# Side-chain changes in a minibinder against a DUF4351 domain-containing protein

The target was a DUF4351 domain-containing protein from Pseudomonadota, represented by this sequence: EAEKMTTFAERFRQEGMQQGMQQGMQQGMQQGEAAILLRLMARKYGPDAATAHRERVEQADVETLLEWSERLLTAEKAEDIFH

The starting minibinder had 94 residues: EEEEEEEEEIEREIQKSLAAISAALRKILKLILKLLDEEDEEEKEELKEEKREEIKELLSKIKRFRRDFKGKVSPETDRLVDRYERPAKVLARQ

Computed backbone of the complex, before any changes:
Amino acid sequence: EAEKMTTFAERFRQEGMQQGMQQGMQQGMQQGEAAILLRLMARKYGPDAATAHRERVEQADVETLLEWSERLLTAEKAEDIFH
Amino acid sequence: EEEEEEEEEIEREIQKSLAAISAALRKILKLILKLLDEEDEEEKEELKEEKREEIKELLSKIKRFRRDFKGKVSPETDRLVDRYERPAKVLARQ
């Protein structure tokens, strides 16, 4: 059941990537923002902070990633960027 | 049919502009990463000046986006542009 849903999601993602450059640009925006946020977290709060939150950062939409990136600029602790 | 083509062209321009705004913010964040690793004070000052210039350019891109697509973007897109602007304004104050 769960494996069927994962396989369907992978196939759906592949088909979306084949449908147009617009979808690729939107996925690239999300992937780029997530990668930069994780690098900033590792440098500002230490590599363990980036590892602890990697999955939630990689799965967030662009709007959320930008909100977290804004908070990172002033937050003293990694946990403070996710409020 | 001509209206559909015009709407598709406007949407392509919106997406291209959003990608440029996104890339501009990432460039600023990459400059911050470089600053964290740079030990040479002259190079740090050059990076800080480049960062200031890129922040101004990002804010200019956002202003042009809002002017060019006024009334043509969804509320979701308006919120997204606001989200790109917020970190730029924080950085501009620092």
């Amino acid at each position: 059941e769960a494996e069927k849903m994962t396989t369907f999601a992978e196939r759906f993602r592949q088909e979306g990537m084949q449908q147009g450059m617009q979808q690729g640009m939107q996925q690239g925006m999300q992937q780029g923002e997530a990668a930069i946020l994780l690098r900033l977290m590792a440098r500002k709060y230490g590599p363990d902070a980036a590892t602890a939150h990697r999955e939630r950062v990689e799965q967030a939409d662009v709007e959320t990633l930008l909100e977290w990136s804004e908070r990172l600029l002033t937050a003293e602790k990694a946990e403070d960027i996710f409020h | 049919e001509e209206e559909e083509e015009e709407e598709e062209e406007i949407e392509r321009e919106i997406q291209k502009s959003l990608a440029a705004i996104s890339a501009a913010l990432r460039k600023i964040l990459k400059l911050i990463l470089k600053l964290l690793d740079e030990e040479d004070e002259e190079e740090k000052e050059e990076l800080k000046e480049e960062k200031r210039e890129e922040i101004k350019e990002l804010l200019s891109k956002i202003k042009r986006f809002r002017r060019d697509f006024k009334g043509k973007v969804s509320p979701e897109t308006d919120r997204l542009v606001d989200r790109y602007e917020r970190p730029a304004k924080v950085l501009a104050r620092q």

The site lay on the target's helices. Helix 1 of the binder ran along target M29, G32, E33, I36, R39, L40 and R43, while helix 3 met target V62, E63, L66, E67, E70 and L73. All structures and binding outcomes described here were predicted computationally, and none was measured.

A script chose the changes and applied them to the parent sequence, meaning the best design up to that point. Numbered positions always refer to the binder.

## The methionine patch and the middle of the site

The first design changed R to F at position 12 and A to V at position 19, both in helix 1. R12 had only brushed target Q22, and A19 had just reached target M25 and M29. Carrying these changes, the binder was improved in predicted binding and became the parent sequence. F12 lay against target M21 and M25, V19 against target M25 and M29, and binder L80 gained contact with target E63. Covering the methionines with nonpolar side chains probably helped, although neither change was tested alone.

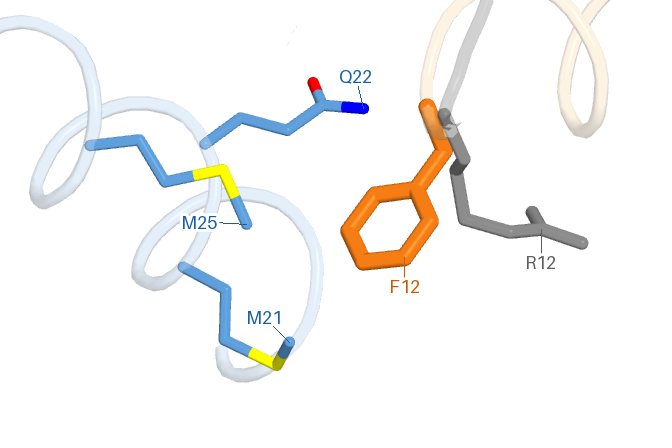
R to F at position 12, with the old side chain in gray, the new one in orange, and target M21, Q22 and M25 in blue. Here and below, any dashes link polar atoms that lie close in one sampled model; a bond that most other predictions lack is treated as absent in the text.

The second design changed R to V at position 26 and Y to N at position 84. R26, in helix 1, had lain across target G32, E33 and I36, forming a salt bridge with E33, while Y84, in helix 3, had rested on target M29 and L66. Per the model, binding moved sharply downward, and the parent sequence was kept. The binder could not be placed reliably, plausibly because valine cannot pair with a charge and asparagine offers little nonpolar surface.

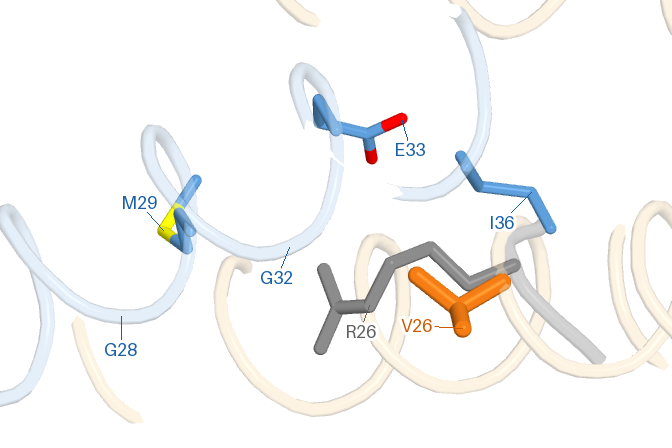
R to V at position 26, laid onto the earlier pose near target M29, G32, E33 and I36.

The third design changed L to N at position 25 and Y to F at position 84. L25, in helix 1, had grazed target L66, and Y84 had contacted target M29 and L66. Once changed, the binder was expected to grip about as tightly as the parent sequence, which stayed in place. N25 formed a hydrogen bond with target E33, and F84 kept target L66 but not M29. Binder L33, R83 and R86 lost interactions, perhaps offsetting any gain.

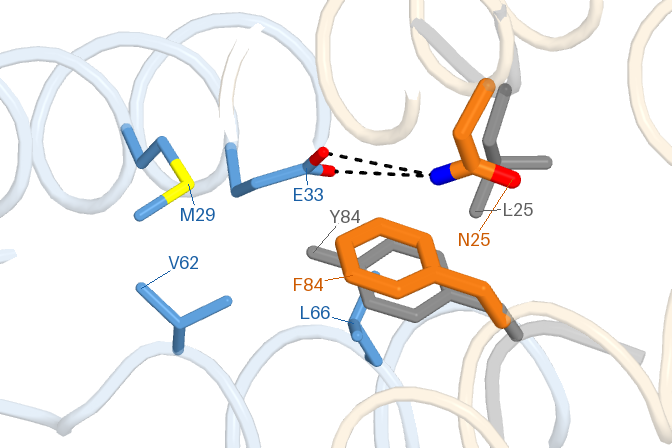
Y to F at position 84 and L to N at position 25, with target M29, E33, V62 and L66.

The fourth design paired Y to F at position 84 with I to V at position 32. Y84 had again sat against target M29 and L66, while I32, in helix 1, had only skimmed target L40 and L73. The modelled interaction gained strength, and this design became the parent sequence. V32 settled against target L40, F84 stayed on target L66, and binder Q15 reached target M25. The smaller valine may have fitted better, or phenylalanine may have brought a benefit that N25 had masked in the third design.

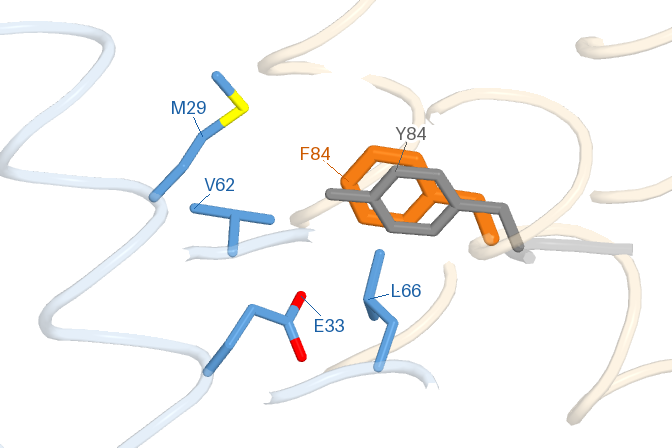
Y to F at position 84, beside target M29, E33, V62 and L66.

## Helix 3 and the long face of helix 1

The fifth design changed L to I at position 80 and L to M at position 91, both in helix 3. L80 had leaned on target V62 and E63, and L91 on target L73. With these changes included, the binder was predicted to underperform the parent sequence badly, and both were dropped. M91 still met target L73, but I80 only skirted target E63 and L66. Isoleucine branches closer to the backbone than leucine, so shape may have mattered here as well as hydrophobicity, though a cost from M91 could not be excluded.

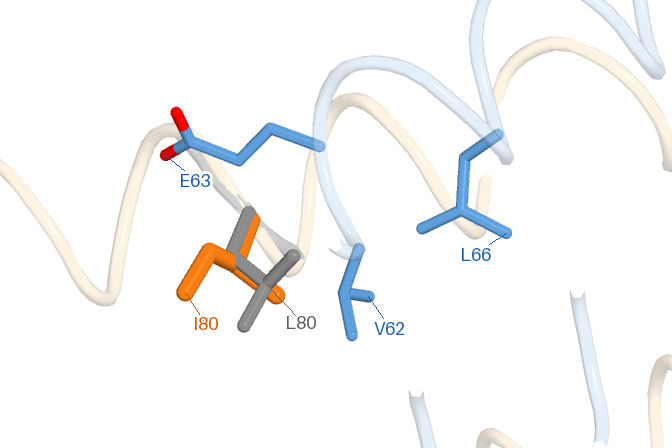
L to I at position 80, with target V62, E63 and L66.

The sixth design changed F to H at position 12 and D to N at position 37. F12 had covered target M21 and M25, and D37, far along helix 1, had formed a salt bridge with target R43. Carrying both, the binder was severely impaired in computed binding and was set aside. Neither new residue kept a stable contact, the pose shifted, and binder Q15, L18 and R26 lost packing. A more polar ring and a neutralized charge may have loosened both ends of the helix.

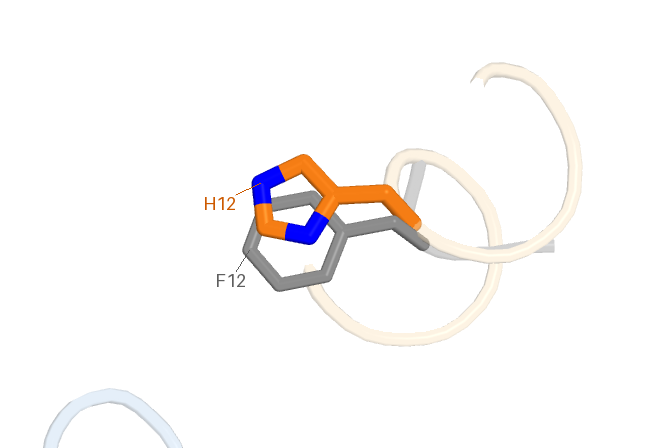
F to H at position 12, with the old binder laid onto the new pose and no target residue near enough to draw.

The seventh design changed L to I at position 18, in helix 1, and F to K at position 84. L18 had contacted target M29, and F84 target L66. In the model, binding fell far below that of the parent sequence, which was retained. No dependable arrangement of the complex emerged. Burying a lysine charge against leucine would probably be costly, and the altered branching at position 18 may have contributed.

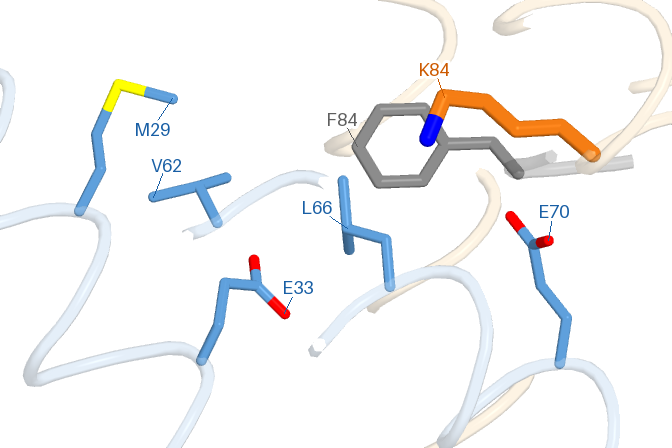
F to K at position 84, with target M29, E33, V62, L66 and E70.

The eighth design changed R to V at position 26 and F to L at position 84. R26 had paired with target E33 while lying along target G32 and I36, and F84 had rested on target L66. Once these changes were made, the binder was expected to grip far more loosely, so neither was kept. Its placement was again uncertain. The second poor result with V26 suggested that the arginine mattered, but both designs had also removed the ring at position 84.

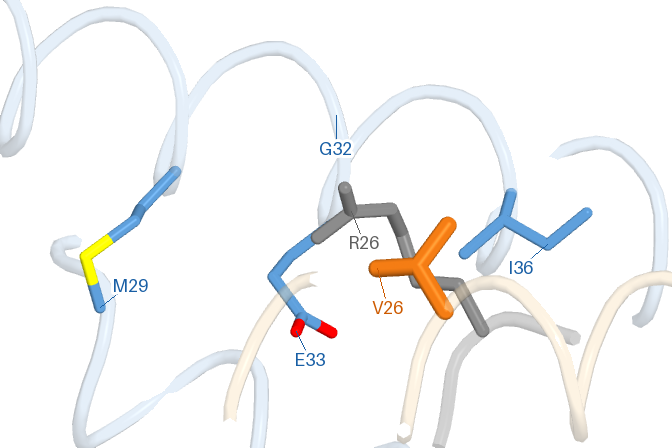
R to V at position 26, with target M29, G32, E33 and I36.

## Charged positions and the ends of the interface

The ninth design changed E to Y at position 8 and K to M at position 30, both in helix 1. E8 had sat near the like charge of target E15, and K30 had lightly met target I36 and R39. The predicted interaction roughly kept the strength of the parent sequence and the changes were not adopted. Y8 lay against target Q18 and hydrogen-bonded to it, and M30 contacted target I36, while binder Q15 lost target M25. The added contacts brought no evident net benefit.

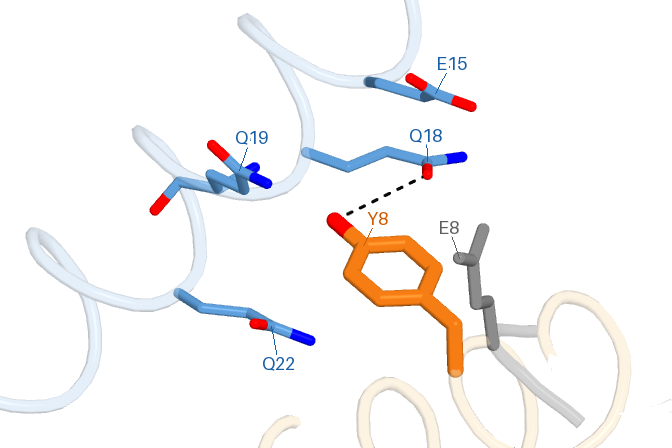
E to Y at position 8, with target E15, Q18, Q19 and Q22.

The tenth design changed E to D at position 11 and R to A at position 86. E11, in helix 1, had just reached target Q22, and R86, in helix 3, had lain against target E70. With both included, the binder was predicted to track the parent sequence closely and did not replace it. D11 had no lasting contact, A86 still met target E70, and binder L33 lost target I36. The charge at position 86 therefore seemed dispensable.

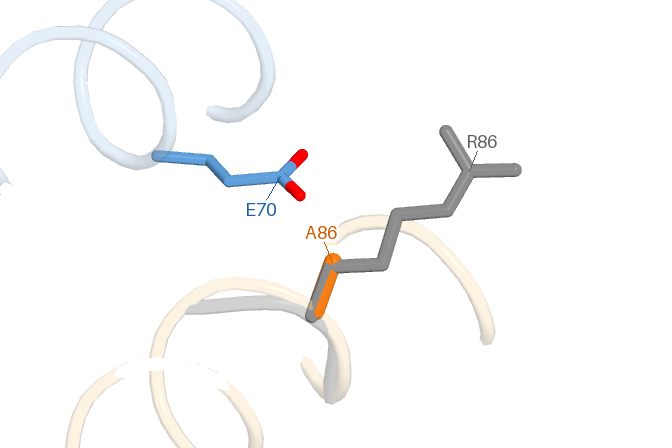
R to A at position 86, beside target E70.

The eleventh design changed R to E at position 83 and L to H at position 91, both in helix 3. R83 had formed salt bridges with target E63 and E67, hydrogen-bonded to the backbone of E63 and lain over target L66. L91 had contacted target L73. Carrying these changes, the binder was greatly impaired in modelled binding and was discarded. No reliable pose was found. Glutamate probably repelled the target's acidic residues, and histidine may have been a poor partner for leucine.

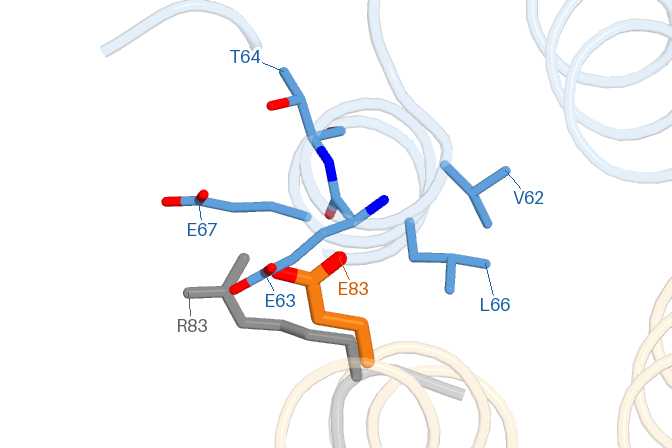
R to E at position 83, laid onto the earlier pose near target E63, L66 and E67.

The twelfth design changed F to L at position 12 and L to M at position 36, both in helix 1. F12 had covered target M21 and M25, and L36 had grazed target R43. Per the model, binding moved neither clearly up nor down, and the parent sequence stood. L12 kept target M21, M36 lay loosely near target L40, R43 and K44, and binder D37 lost its packing against R43. Position 12 apparently accepted a nonpolar side chain without a ring.

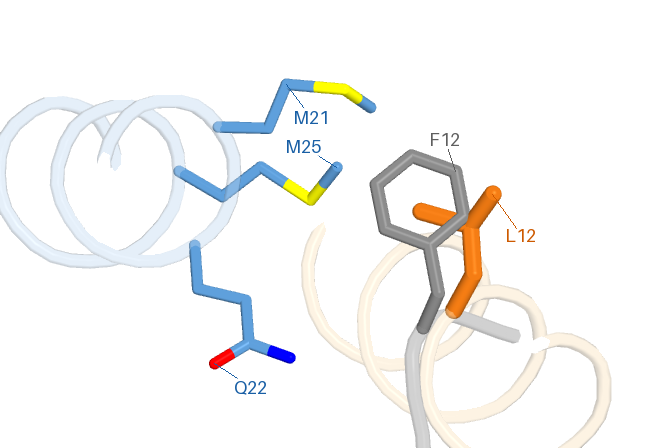
F to L at position 12, with target M21, Q22 and M25.

The thirteenth design changed E to R at position 8 and E to K at position 76. E8 had been close to target E15, while E76, in helix 3, had no regular partner. So changed, the binder was expected to hold about as tightly as the parent sequence, which remained. R8 formed a salt bridge with target E15, K76 stayed unengaged, and binder F12 gained target Q22. R8 also approached target R11, so one repulsion may have replaced another.

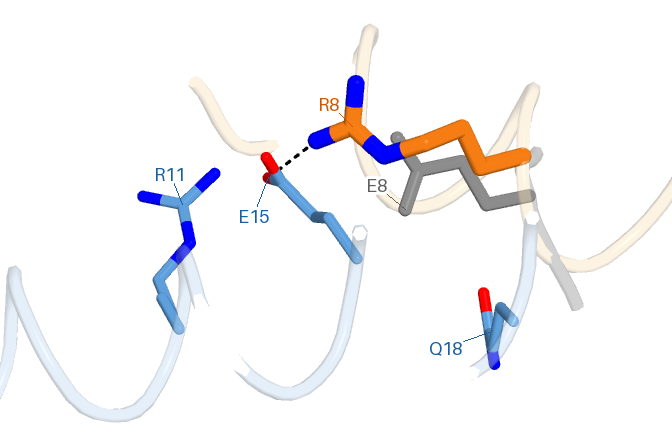
E to R at position 8, with target R11, E15 and Q18.

The fourteenth design changed E to T at position 1 and K to R at position 30. E1, in the terminal loop, had made no consistent contact, and K30 had skimmed target I36 and R39. The computed interaction kept about the same strength, and neither change was carried forward. T1 brushed target R11 and R30 remained as marginal as the lysine, which probably explained the outcome, even though binder R86 gained a salt bridge with target E70.

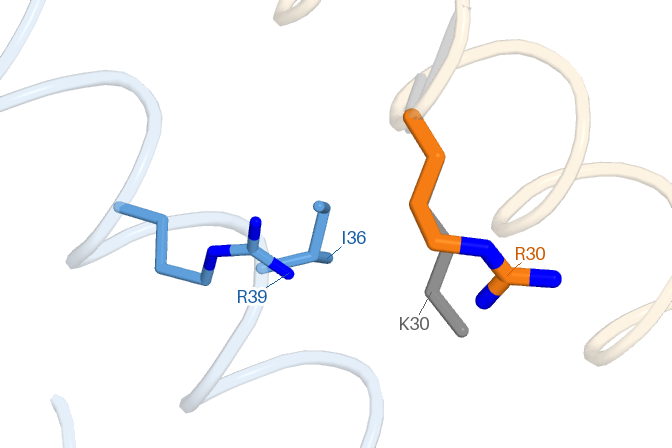
K to R at position 30, with target I36 and R39.

## The surface around target I36, L40 and L66

The fifteenth design changed E to D at position 8 and L to A at position 29, both in helix 1. E8 had neighboured target E15, and L29 had nestled against target I36 and L40. With these included, the binder was predicted to fall far short of the parent sequence and was dropped. Its position on the target could not be established. Since position 8 had tolerated more drastic changes, the loss of leucine's bulk was the likelier cause.

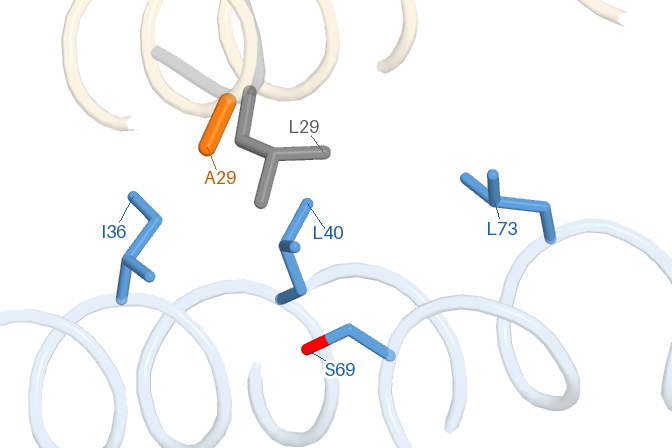
L to A at position 29, laid onto the earlier pose near target I36, L40, S69 and L73.

The sixteenth design changed L to E at position 29 and F to Y at position 84. L29 had contacted target I36 and L40, and F84 target L66. Carrying this pair, the binder was impaired in predicted binding, and the parent sequence was kept. Both new residues preserved those contacts, but E29 came near the like charge of target E33. Binder S22 lost its hydrogen bond to E33, binder R26 its packing there, and binder Q15 its contact with target M25. Glutamate may have supplied some of the bulk that alanine lacked while disturbing its neighbours, and the restored tyrosine may also have contributed.

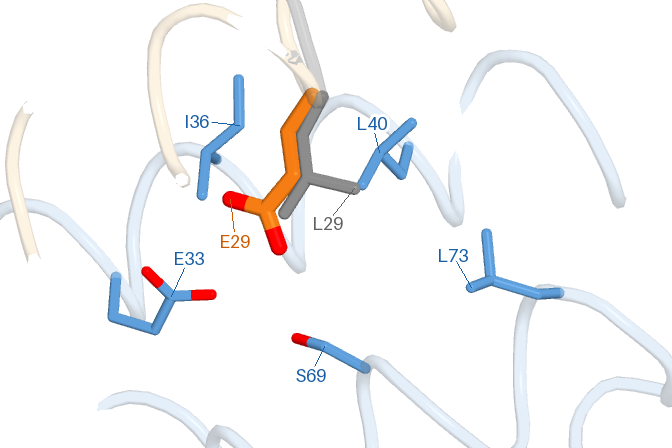
L to E at position 29, with target E33, I36, L40, S69 and L73.

The seventeenth design changed L to V at position 80 and F to I at position 84. L80 had met target V62 and E63, and F84 target L66. Modelled binding moved steeply downward, leaving the parent sequence in place. The prediction gave no trustworthy pose. Both replacements were smaller and branched near the backbone, so they may have underfilled the interface or suited helix 3 less well.

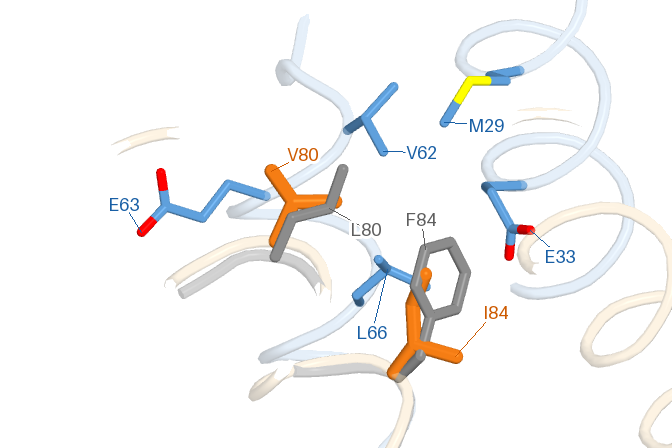
L to V at position 80 and F to I at position 84, with target M29, E33, V62, E63 and L66.

The eighteenth design changed L to S at position 36 and F to M at position 84. L36 had made glancing contact with target R43, and F84 had lain on target L66. Once both changes were made, the binder was expected to grip far more loosely and was not retained. S36 lay against target R43 and formed hydrogen bonds with it, while M84 still met target L66. These contacts did not explain the loss.

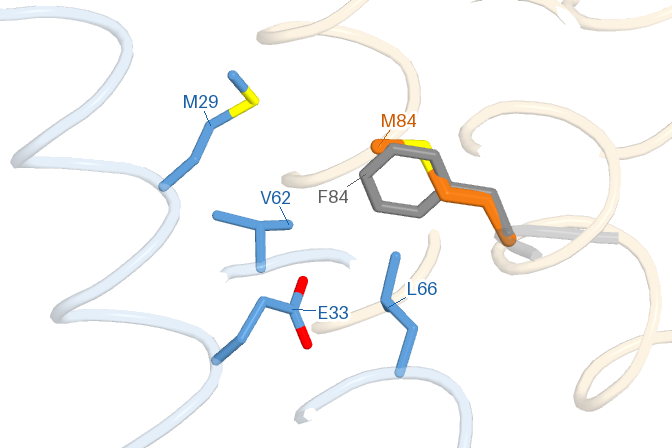
F to M at position 84, with target M29, E33, V62 and L66.

## The interface as a whole

The best design overall was the fourth: EEEEEEEEEIEFEIQKSLVAISAALRKILKLVLKLLDEEDEEEKEELKEEKREEIKELLSKIKRFRRDFKGKVSPETDRLVDRFERPAKVLARQ

It carried R to F at position 12, A to V at position 19, I to V at position 32 and Y to F at position 84. Its predicted binding was far better than that of the starting design, and its interface was modelled with confidence.

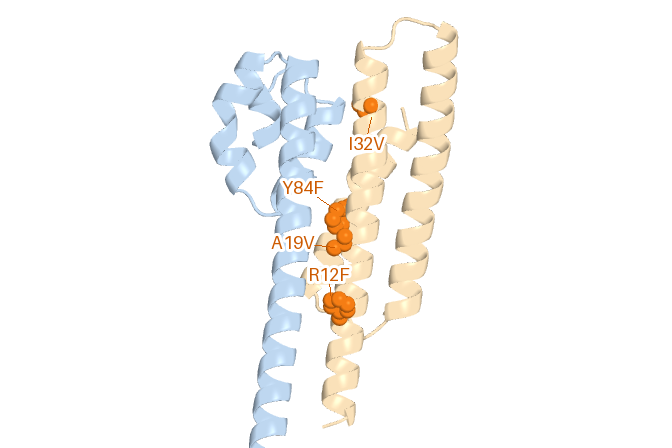
The whole final complex, with the target in pale blue, the binder in pale orange, and side chains that differ from the start as orange spheres.

Because changes always came in pairs, preferences at single positions remained inferences. Along helix 1, the predictions favored a long nonpolar face: F or L at position 12 and V at position 19 over the target's methionines, then binder L29, V32 and L33 around target I36 and L40. On helix 3 they favored L at position 80 against target V62, an aromatic ring at position 84 against target L66 (phenylalanine in the best design), and L at position 91 against target L73. They also favored keeping complementary charges, with binder R26 facing target E33, binder D37 facing target R43, and binder R83 facing target E63 and E67.

Positions 1, 8, 11, 30, 76 and 86 tolerated changes without predicted gain, even when new contacts appeared. The predictions disfavored designs that removed the salt bridges at positions 26, 37 or 83, put histidine at position 12 or 91, shortened or charged position 29, placed isoleucine or valine at position 80, or gave up the aromatic ring at position 84.